# Mutational analysis of an antibody Fv against a methyltransferase domain protein

The target is a methyltransferase domain protein from *Thomasclavelia*, possibly represented by just one domain. Its site spans strands, loops and helices, and mixes charged side chains with aromatic rings.

Target sequence: MLFIEYTYNQFCPNAKILDIGCGDGTIWLNNQNKISNNISITLADISLKMLEECQNNTQHLPQIKTIEEADCYYLPYLDKSFDVVIANHVFMYFDDLPKALQEINRILKDDGIL

Starting Fv: VH: DVQLQESGPSLVKPSQTLSLTCSVTGDPITLSTWSWIRKFPGNRLEYMGFVNGIGDTYYNPSLKSRISITRDTSKNQYYLDLNSVTTEDTATYYCANLDRGYWGQGTLVTVSA VL: DIVLTQSPATLSVTPGNSVSLSCRASQSVDKILHWYQQKSHESPRLLIKYATTLESGIPSRFSGSGSGTDFTLSINSVETEDFGMYFCQQRYSKPDTFGGGTKLEIK

Folding the sequences together gives this model.
Amino acid sequence: MLFIEYTYNQFCPNAKILDIGCGDGTIWLNNQNKISNNISITLADISLKMLEECQNNTQHLPQIKTIEEADCYYLPYLDKSFDVVIANHVFMYFDDLPKALQEINRILKDDGIL
Amino acid sequence: DVQLQESGPSLVKPSQTLSLTCSVTGDPITLSTWSWIRKFPGNRLEYMGFVNGIGDTYYNPSLKSRISITRDTSKNQYYLDLNSVTTEDTATYYCANLDRGYWGQGTLVTVSA
Amino acid sequence: DIVLTQSPATLSVTPGNSVSLSCRASQSVDKILHWYQQKSHESPRLLIKYATTLESGIPSRFSGSGSGTDFTLSINSVETEDFGMYFCQQRYSKPDTFGGGTKLEIK
């Protein structure tokens, strides 16, 4: 919660945000009144069950542009494409944390925030 | 129950554009990343590229100036265009969701005068 | 590009015996290596992800091991349905690359 609130208040206009390991999307639903109008959010998780629930919880939010399956060891995103990557409570589940961090660093813009 | 089906011409003349369609049933294509892979005579496989859930694309640098991958979310289809083909582009072309291990049946495209 | 070298190119085996197929990478791919089976006139079938994780629906006689550069697919007590092509794939570094394959055939 506190990190999400801080992230909301620090965003540049038109920021592109990836939430990796988004789960059921409850963080975005519960904070919907704090989400800036001018940002684009991609929600990603490896679990299809979680993505189905995530879609149900967040599809009404205009800032949520995409909800998709993504593998943290092979992120399907271009280099330097996101301003912010959010990875709340997911690092303890990575068998190859260095590779996951390498992928996150790859897709962050040079001045991007993890 | 996701299924992928390639379609398009089986014969293309050199210098033309090879165009293929992948029809996806079972899941919306916006939920995943979708790839094209080809298998040459002699069983060598080459990864060609993908389109992700956002609609952004990645292309193998070996094909970068010739390849285009697009999609139509309303038809739940994605497409391969390969420009300026030669006989070396003769291969079986597969569409695939590599995260799930789902592949189409493959379609043989022969490039010949 | 990361080169994957599979050996042997062909492996002849009598059903009931066990076999091991090798995949060697030109540089480390950690555990981001996958194994496929492809029978004649069929699409590839994912067997193992991340070097060791057996996919749902794949018989337990299949197993994978290795990390870094040296990987092995093992088939314990080969059955007649197992004959066909096997190839490895790395997804550690773009572009993805595939091994040249090992043909498993009846002795």
């Amino acid at each position: 919660m506190l990190f999400i609130e801080y992230t909301y208040n620090q965003f540049c206009p038109n920021a592109k945000i990836l939430d990796i390991g988004c789960g059921d999307g409850t963080i975005w639903l519960n904070n919907q009144n704090k989400i800036s109008n001018n940002i684009s959010i991609t929600l990603a998780d490896i679990s299809l069950k979680m993505l189905e629930e995530c879609q149900n919880n967040t599809q009404h939010l205009p800032q949520i542009k995409t909800i998709e399956e993504a593998d943290c060891y092979y992120l399907p995103y271009l280099d330097k494409s996101f301003d912010v990557v959010i990875a709340n409570h997911v690092f303890m589940y990575f068998d190859d944390l260095p590779k996951a961090l390498q992928e996150i660093n790859r897709i962050l813009k040079d001045d991007g925030i993890l | 129950d996701v299924q992928l089906q390639e379609s398009g011409p089986s014969l293309v003349k050199p210098s033309q554009t090879l165009s293929l369609t992948c029809s996806v049933t079972g899941d919306p294509i916006t939920l995943s990343t979708w790839s094209w892979i080809r298998k040459f005579p002699g069983n060598r496989l080459e990864y060609m590229g993908f389109v992700n859930g956002i609609g952004d694309t990645y292309y193998n640098p070996s094909l970068k100036s010739r390849i285009s991958i697009t999609r139509d979310t309303s038809k739940n289809q994605y497409y391969l265009d390969l420009n300026s083909v030669t006989t070396e582009d003769t291969a079986t072309y597969y569409c695939a969701n590599l995260d799930r291990g789902y592949w189409g049946q493959g379609t043989l495209v022969t490039v010949s005068a | 590009d990361i080169v994957l070298t599979q050996s042997p190119a062909t492996l002849s085996v009598t059903p009931g015996n066990s076999v091991s197929l090798s995949c060697r990478a030109s540089q480390s791919v950690d555990k981001i290596l996958h194994w496929y089976q492809q029978k004649s006139h069929e699409s590839p079938r994912l067997l193992i992800k991340y070097a060791t994780t057996l996919e749902s629906g794949i018989p337990s006689r299949f197993s994978g091991s290795g990390s870094g550069t040296d990987f092995t697919l093992s088939i314990n007590s080969v059955e007649t349905e197992d004959f066909g092509m096997y190839f490895c794939q790395q997804r550690y570094s773009k572009p993805d690359t595939f091994g040249g394959g090992t043909k498993l055939e009846i002795k």

Residues are numbered sequentially along each chain, not by an antibody convention. Every structure and outcome here is computed, and none comes from measurement. Each design is compared with its parent, the best sequence up to that point.

## 1. Light p.Arg91Val

The calculation disfavors light p.Arg91Val. In the parent, this CDR-L3 arginine lies against target Tyr74 and hydrogen-bonds to it. Valine cannot supply that bond, but the mutant has no reliable pose, so the cause remains uncertain.

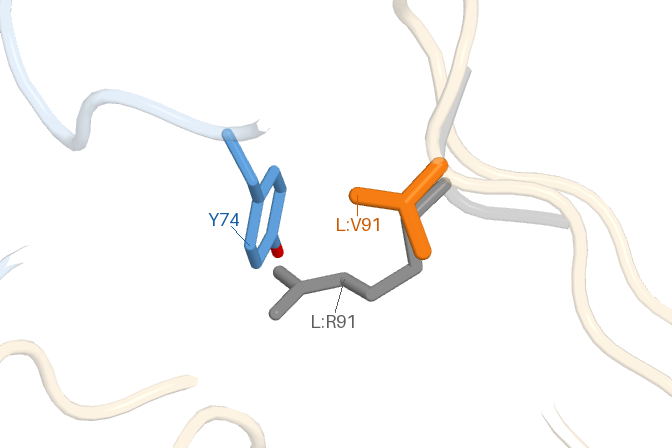
Light p.Arg91Val beside target Tyr74, with the old side chain gray, the new one orange and the target blue. Only one of the repeated predictions is pictured each time, with dashes for its possible hydrogen bonds; a bond that most other predictions lack is treated as absent in the text.

## 2. Heavy p.Ser32Leu, light p.Arg91Val and light p.Tyr92Thr

Together, heavy p.Ser32Leu, light p.Arg91Val and light p.Tyr92Thr are strongly disfavored. The original residues hydrogen-bond to target Glu69, Tyr74 and Lys99 respectively, the last through the binder's backbone. The mutant cannot be placed confidently, and the added penalty cannot be divided between heavy 32 and light 92.

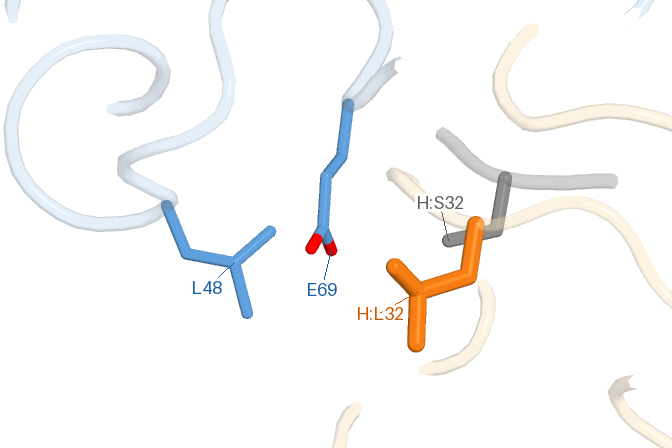
Heavy p.Ser32Leu with target Leu48 and Glu69.

## 3. Light p.Lys94Tyr

Light p.Lys94Tyr, in CDR-L3, is disfavored. The lysine rests on target Tyr74, bonds to the Leu75 backbone and forms a salt bridge with Glu103, although it also approaches the like-charged Arg106. No dependable complex emerges with tyrosine; losing a flexible, positive hydrogen-bond donor may outweigh any relief of repulsion.

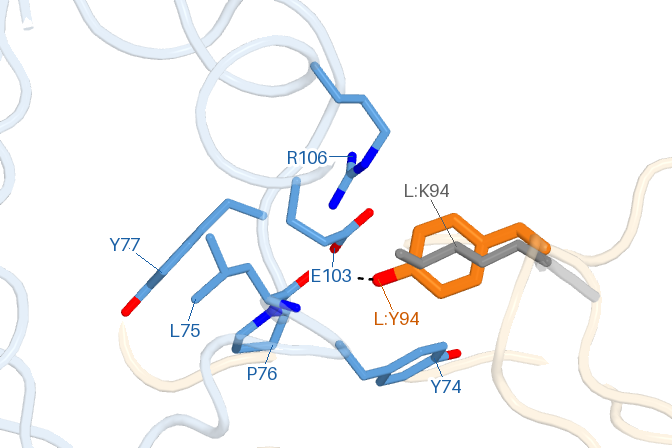
Light p.Lys94Tyr with target Tyr74, Leu75, Glu103 and Arg106.

## 4. Heavy p.Leu31Lys, heavy p.Asn52Ile and light p.Lys94Met

Combining heavy p.Leu31Lys, heavy p.Asn52Ile and light p.Lys94Met gives a design that the calculation strongly disfavors. In the parent, heavy Leu31 pairs backbone to backbone with target Glu69, while heavy Asn52 and light Lys94 bond to the target backbone at Pro76 and Leu75. Replacing these two donors with nonpolar groups is plausibly costly, but the pose is uncertain and no mutation is isolated.

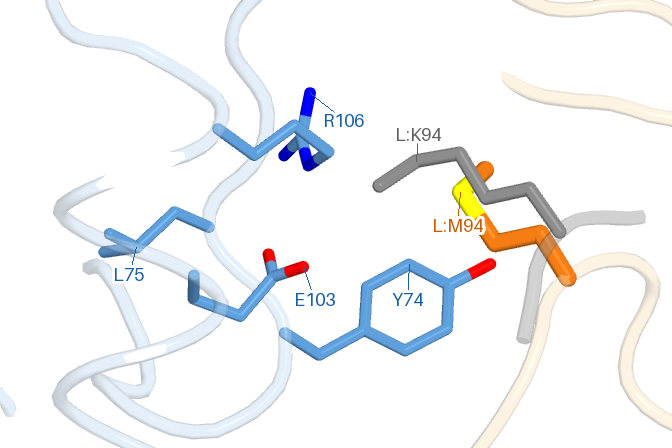
Light p.Lys94Met with target Tyr74, Leu75, Glu103 and Arg106.

## 5. Heavy p.Thr30Tyr

In CDR-H1, heavy p.Thr30Tyr is disfavored. Threonine only grazes target Thr66, Ile67 and Glu68, and the mutant yields no trustworthy pose. The contacts do not explain this result.

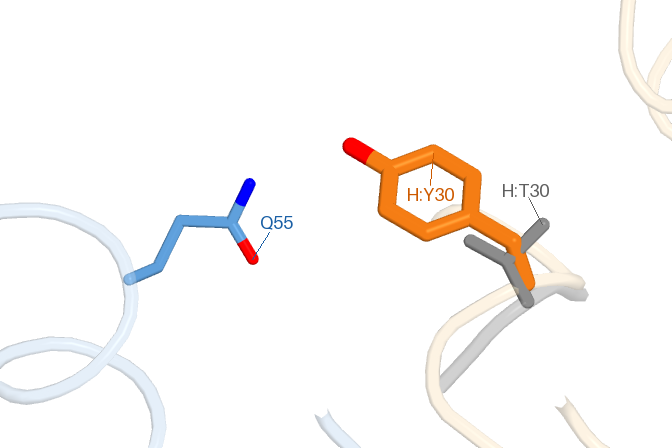
Heavy p.Thr30Tyr with target Gln55.

## 6. Heavy p.Thr33Val

Heavy p.Thr33Val is disfavored by the calculation, leaving the starting Fv as the parent. This CDR-H1 threonine sits against target Pro76. Valine has nearly the same shape, yet no secure placement results. The hydroxyl may matter, although no interface hydrogen bond accounts for it.

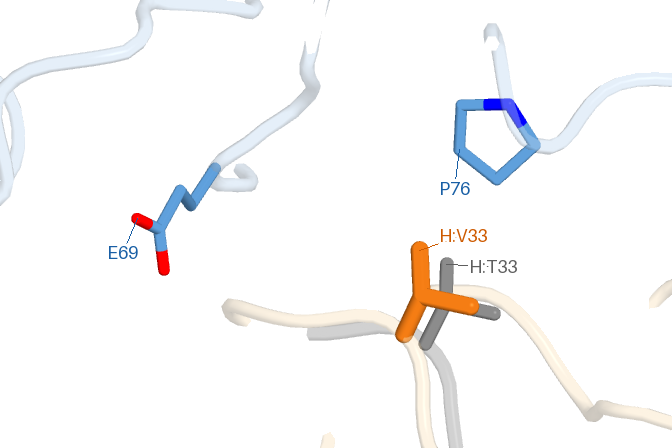
Heavy p.Thr33Val with target Glu69 and Pro76.

## 7. Heavy p.Asp99Tyr

Heavy p.Asp99Tyr is strongly favored and is carried forward. The CDR-H3 aspartate holds a negative charge near target Glu69 and Asp71. Tyrosine instead lies across target Glu69, Ala70, Asp71 and Tyr74 and hydrogen-bonds to the Tyr74 backbone; heavy Phe50 also gains contact with that residue. The benefit probably combines relief of repulsion with a broad new packing surface.

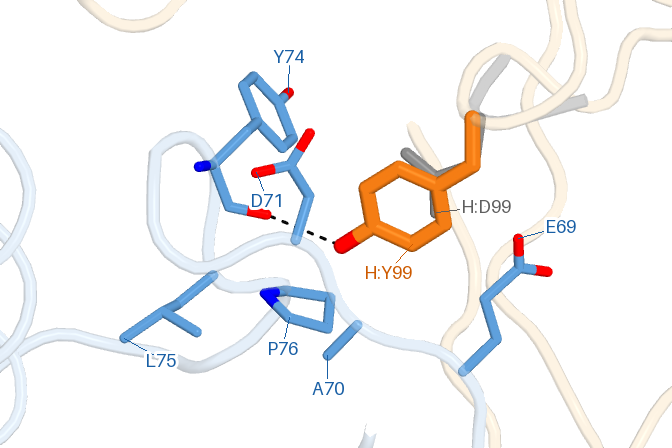
Heavy p.Asp99Tyr with target Glu69, Ala70, Asp71 and Tyr74.

## 8. Heavy p.Ser32Gly

On the new parent, heavy p.Ser32Gly is strongly disfavored. Glycine removes the hydroxyl that bonds to target Glu69 and may loosen CDR-H1; the complex is no longer modelled with confidence. The leucine in design 2 also lacks this hydroxyl, consistent with a role for the bond.

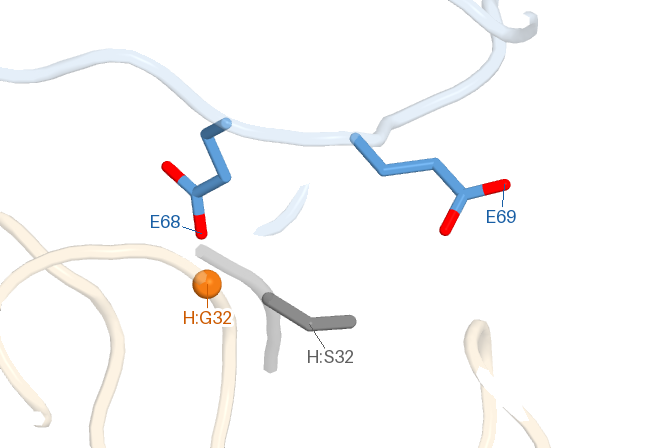
Heavy p.Ser32Gly with target Glu68 and Glu69.

## 9. Light p.Arg91Asn

Light p.Arg91Asn is disfavored by the calculation. In this parent, arginine touches target Tyr74 without a hydrogen bond, and asparagine does likewise. Elsewhere, heavy Phe50 and Tyr99 lose their packing against Tyr74, while heavy Ile54 gains contact with target Thr42. The penalty may therefore be indirect, arising from a poorer fit around the target ring.

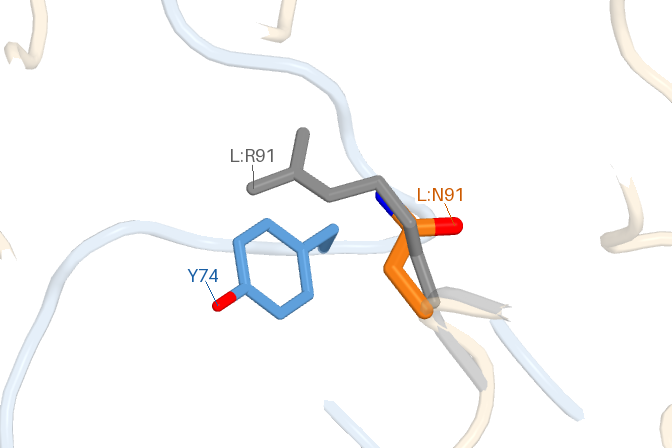
Light p.Arg91Asn with target Tyr74.

## 10. Light p.Tyr92Glu

The CDR-L3 mutation light p.Tyr92Glu is heavily disfavored. Glutamate keeps the backbone bond and packing with target Lys99 and adds a salt bridge to it. However, the hydrogen bond to target Gln102 disappears, light Lys94 loses its bridge to target Glu103, and light Asp30 no longer packs against target Asp96. The new charge pair apparently fails to repay these losses.

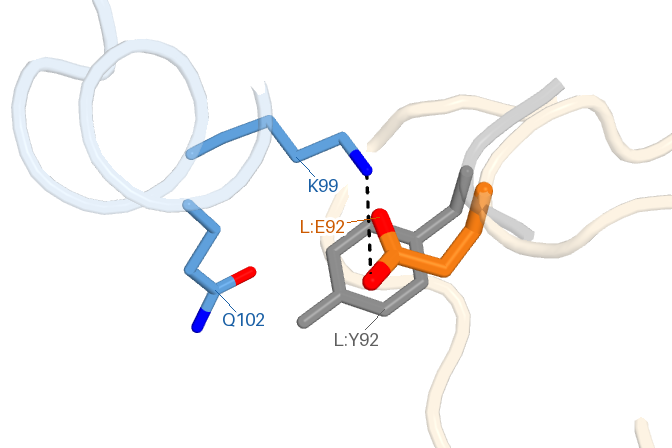
Light p.Tyr92Glu with target Lys99 and Gln102.

## 11. Heavy p.Asn52His

With heavy p.Asn52His, the design is strongly disfavored. The CDR-H2 asparagine fits against target Pro76 and bonds to its backbone. Histidine can also donate a hydrogen bond, but gives no convincing pose. This suggests that size and geometry matter alongside the polarity that isoleucine lacks in design 4.

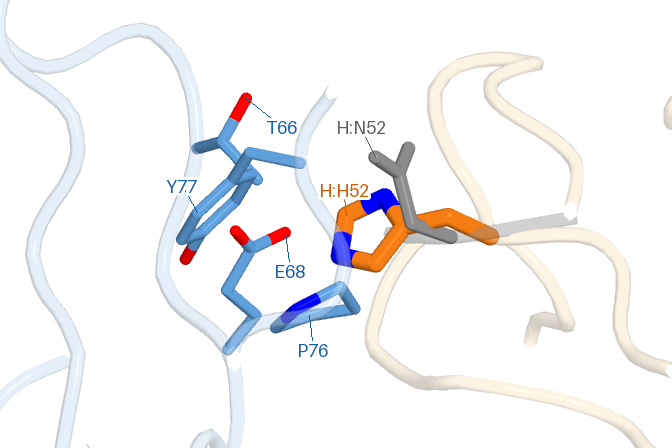
Heavy p.Asn52His with target Thr66, Glu68, Pro76 and Tyr77.

## 12. Heavy p.Leu31Arg

Heavy p.Leu31Arg is favored by the calculation and joins the parent. Arginine preserves the CDR-H1 backbone pairing with target Glu69 and reaches Leu51, Gln55 and Ile67, hydrogen-bonding to Gln55 and the Ile67 backbone. Its length and multiple donors probably explain the gain. Whether lysine could serve is unresolved, since design 4 includes other mutations.

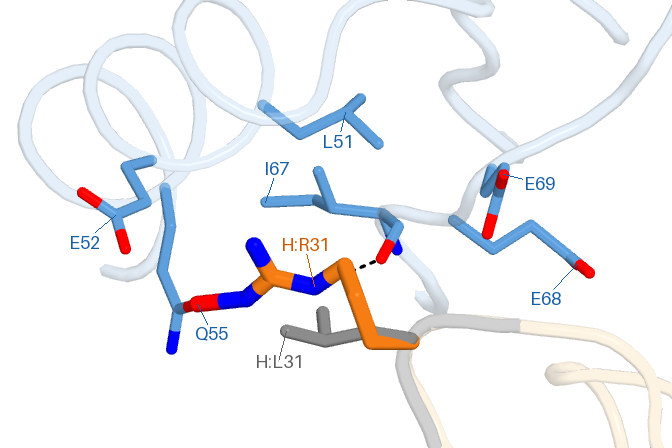
Heavy p.Leu31Arg with target Leu51, Gln55, Ile67 and Glu69.

## 13. Light p.Arg91Val, p.Lys94Arg and p.Asp96Tyr

Light p.Arg91Val, p.Lys94Arg and p.Asp96Tyr are favored as a set, and all are retained. Light positions 91 and 96 give up their hydrogen bonds to target Tyr74: Val91 still packs against it, while Tyr96 only brushes it and Leu75. Light Arg94 bonds to the target backbone at Tyr77 as well as Leu75, but lacks lysine's Tyr74 contact and Glu103 salt bridge.

Target Tyr74 loses heavy Phe50, yet gains a hydrogen bond from light His34 and packing from heavy Leu98 and light Tyr50. This rearrangement may explain why Val91, disfavored alone in design 1, is acceptable here, though the parent also differs. No single mutation can be credited.

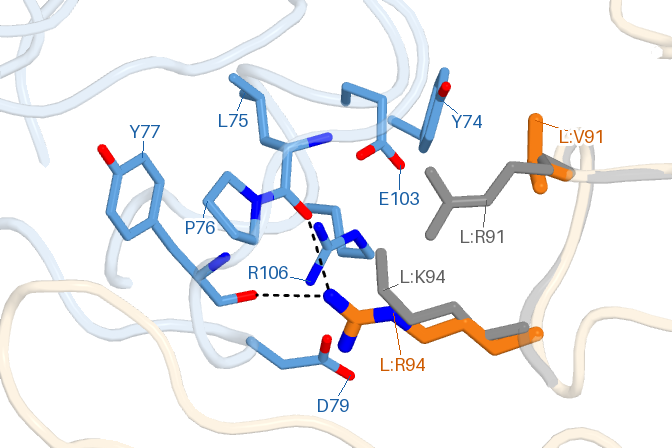
Light p.Lys94Arg and p.Arg91Val with target Tyr74, Leu75, Tyr77, Glu103 and Arg106.

## 14. Heavy p.Tyr99Val

Heavy p.Tyr99Val is disfavored, so tyrosine stays. Valine touches only target Glu69, giving up the wider packing and the bonds that tyrosine now makes to the Asp71 and Tyr74 backbones. Heavy Leu98, light His34 and light Tyr50 also lose their contacts with target Tyr74. Merely avoiding negative charge thus seems insufficient to match tyrosine.

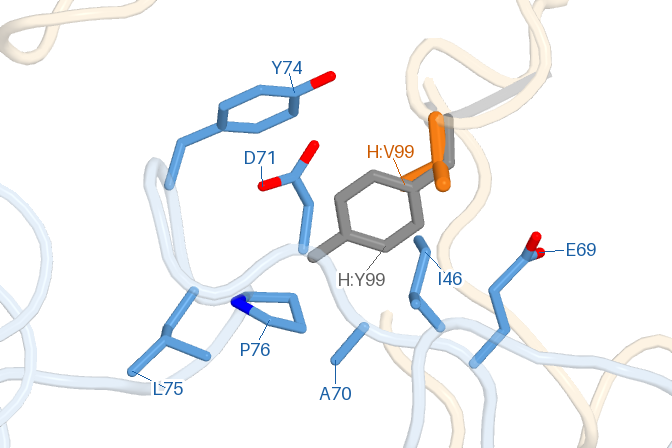
Heavy p.Tyr99Val with target Glu69, Ala70, Asp71 and Tyr74.

## 15. Heavy p.Leu98Phe

Heavy p.Leu98Phe is essentially neutral in the calculation, and the parent is kept. Phenylalanine maintains this CDR-H3 contact with target Tyr74 and adds Pro76, but heavy Asn52 loses its packing on that proline. The gain and loss may cancel.

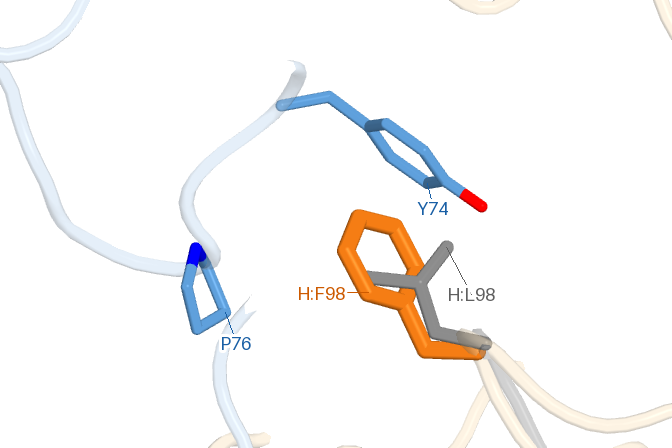
Heavy p.Leu98Phe with target Tyr74 and Pro76.

## The resulting Fv and the target's preferences

Design 13 is the best overall, strongly favored over the start and with a confidently predicted interface. It carries heavy p.Leu31Arg and p.Asp99Tyr, and light p.Arg91Val, p.Lys94Arg and p.Asp96Tyr.

Final Fv: VH: DVQLQESGPSLVKPSQTLSLTCSVTGDPITRSTWSWIRKFPGNRLEYMGFVNGIGDTYYNPSLKSRISITRDTSKNQYYLDLNSVTTEDTATYYCANLYRGYWGQGTLVTVSA VL: DIVLTQSPATLSVTPGNSVSLSCRASQSVDKILHWYQQKSHESPRLLIKYATTLESGIPSRFSGSGSGTDFTLSINSVETEDFGMYFCQQVYSRPYTFGGGTKLEIK

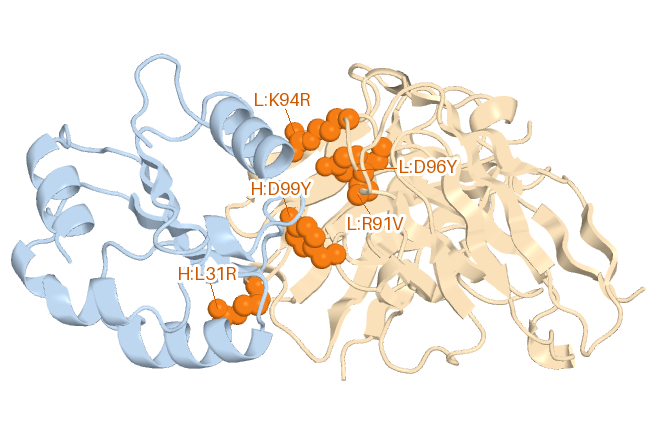
The final complex, with the target pale blue, the binder pale orange and side chains that differ from the start as orange spheres.

The predictions favor a binder that complements the target's acidic Glu69 and Asp71 and surrounds its Tyr74. Tyrosine at heavy 99 is the clearest gain, offering a neutral ring and a hydrogen-bonding hydroxyl. Target Glu69 is also held by the small polar heavy Ser32 and by a salt bridge from heavy Arg100, which is never varied. A long donor, arginine, suits heavy 31, while the compact polar heavy Thr33 and Asn52 suit target Pro76. In the light chain, the predictions favor keeping Tyr92 beside target Lys99 and adopting Val91, Arg94 and Tyr96 together.

They argue against aspartate or valine at heavy 99, glutamate at light 92, bulky rings at heavy 30 or 52, and loss of the hydroxyl at heavy 32 or 33. The isolated mutations tried at light 91 and 94 are also disfavored, so changes there are best judged by how the whole surface around target Tyr74 responds.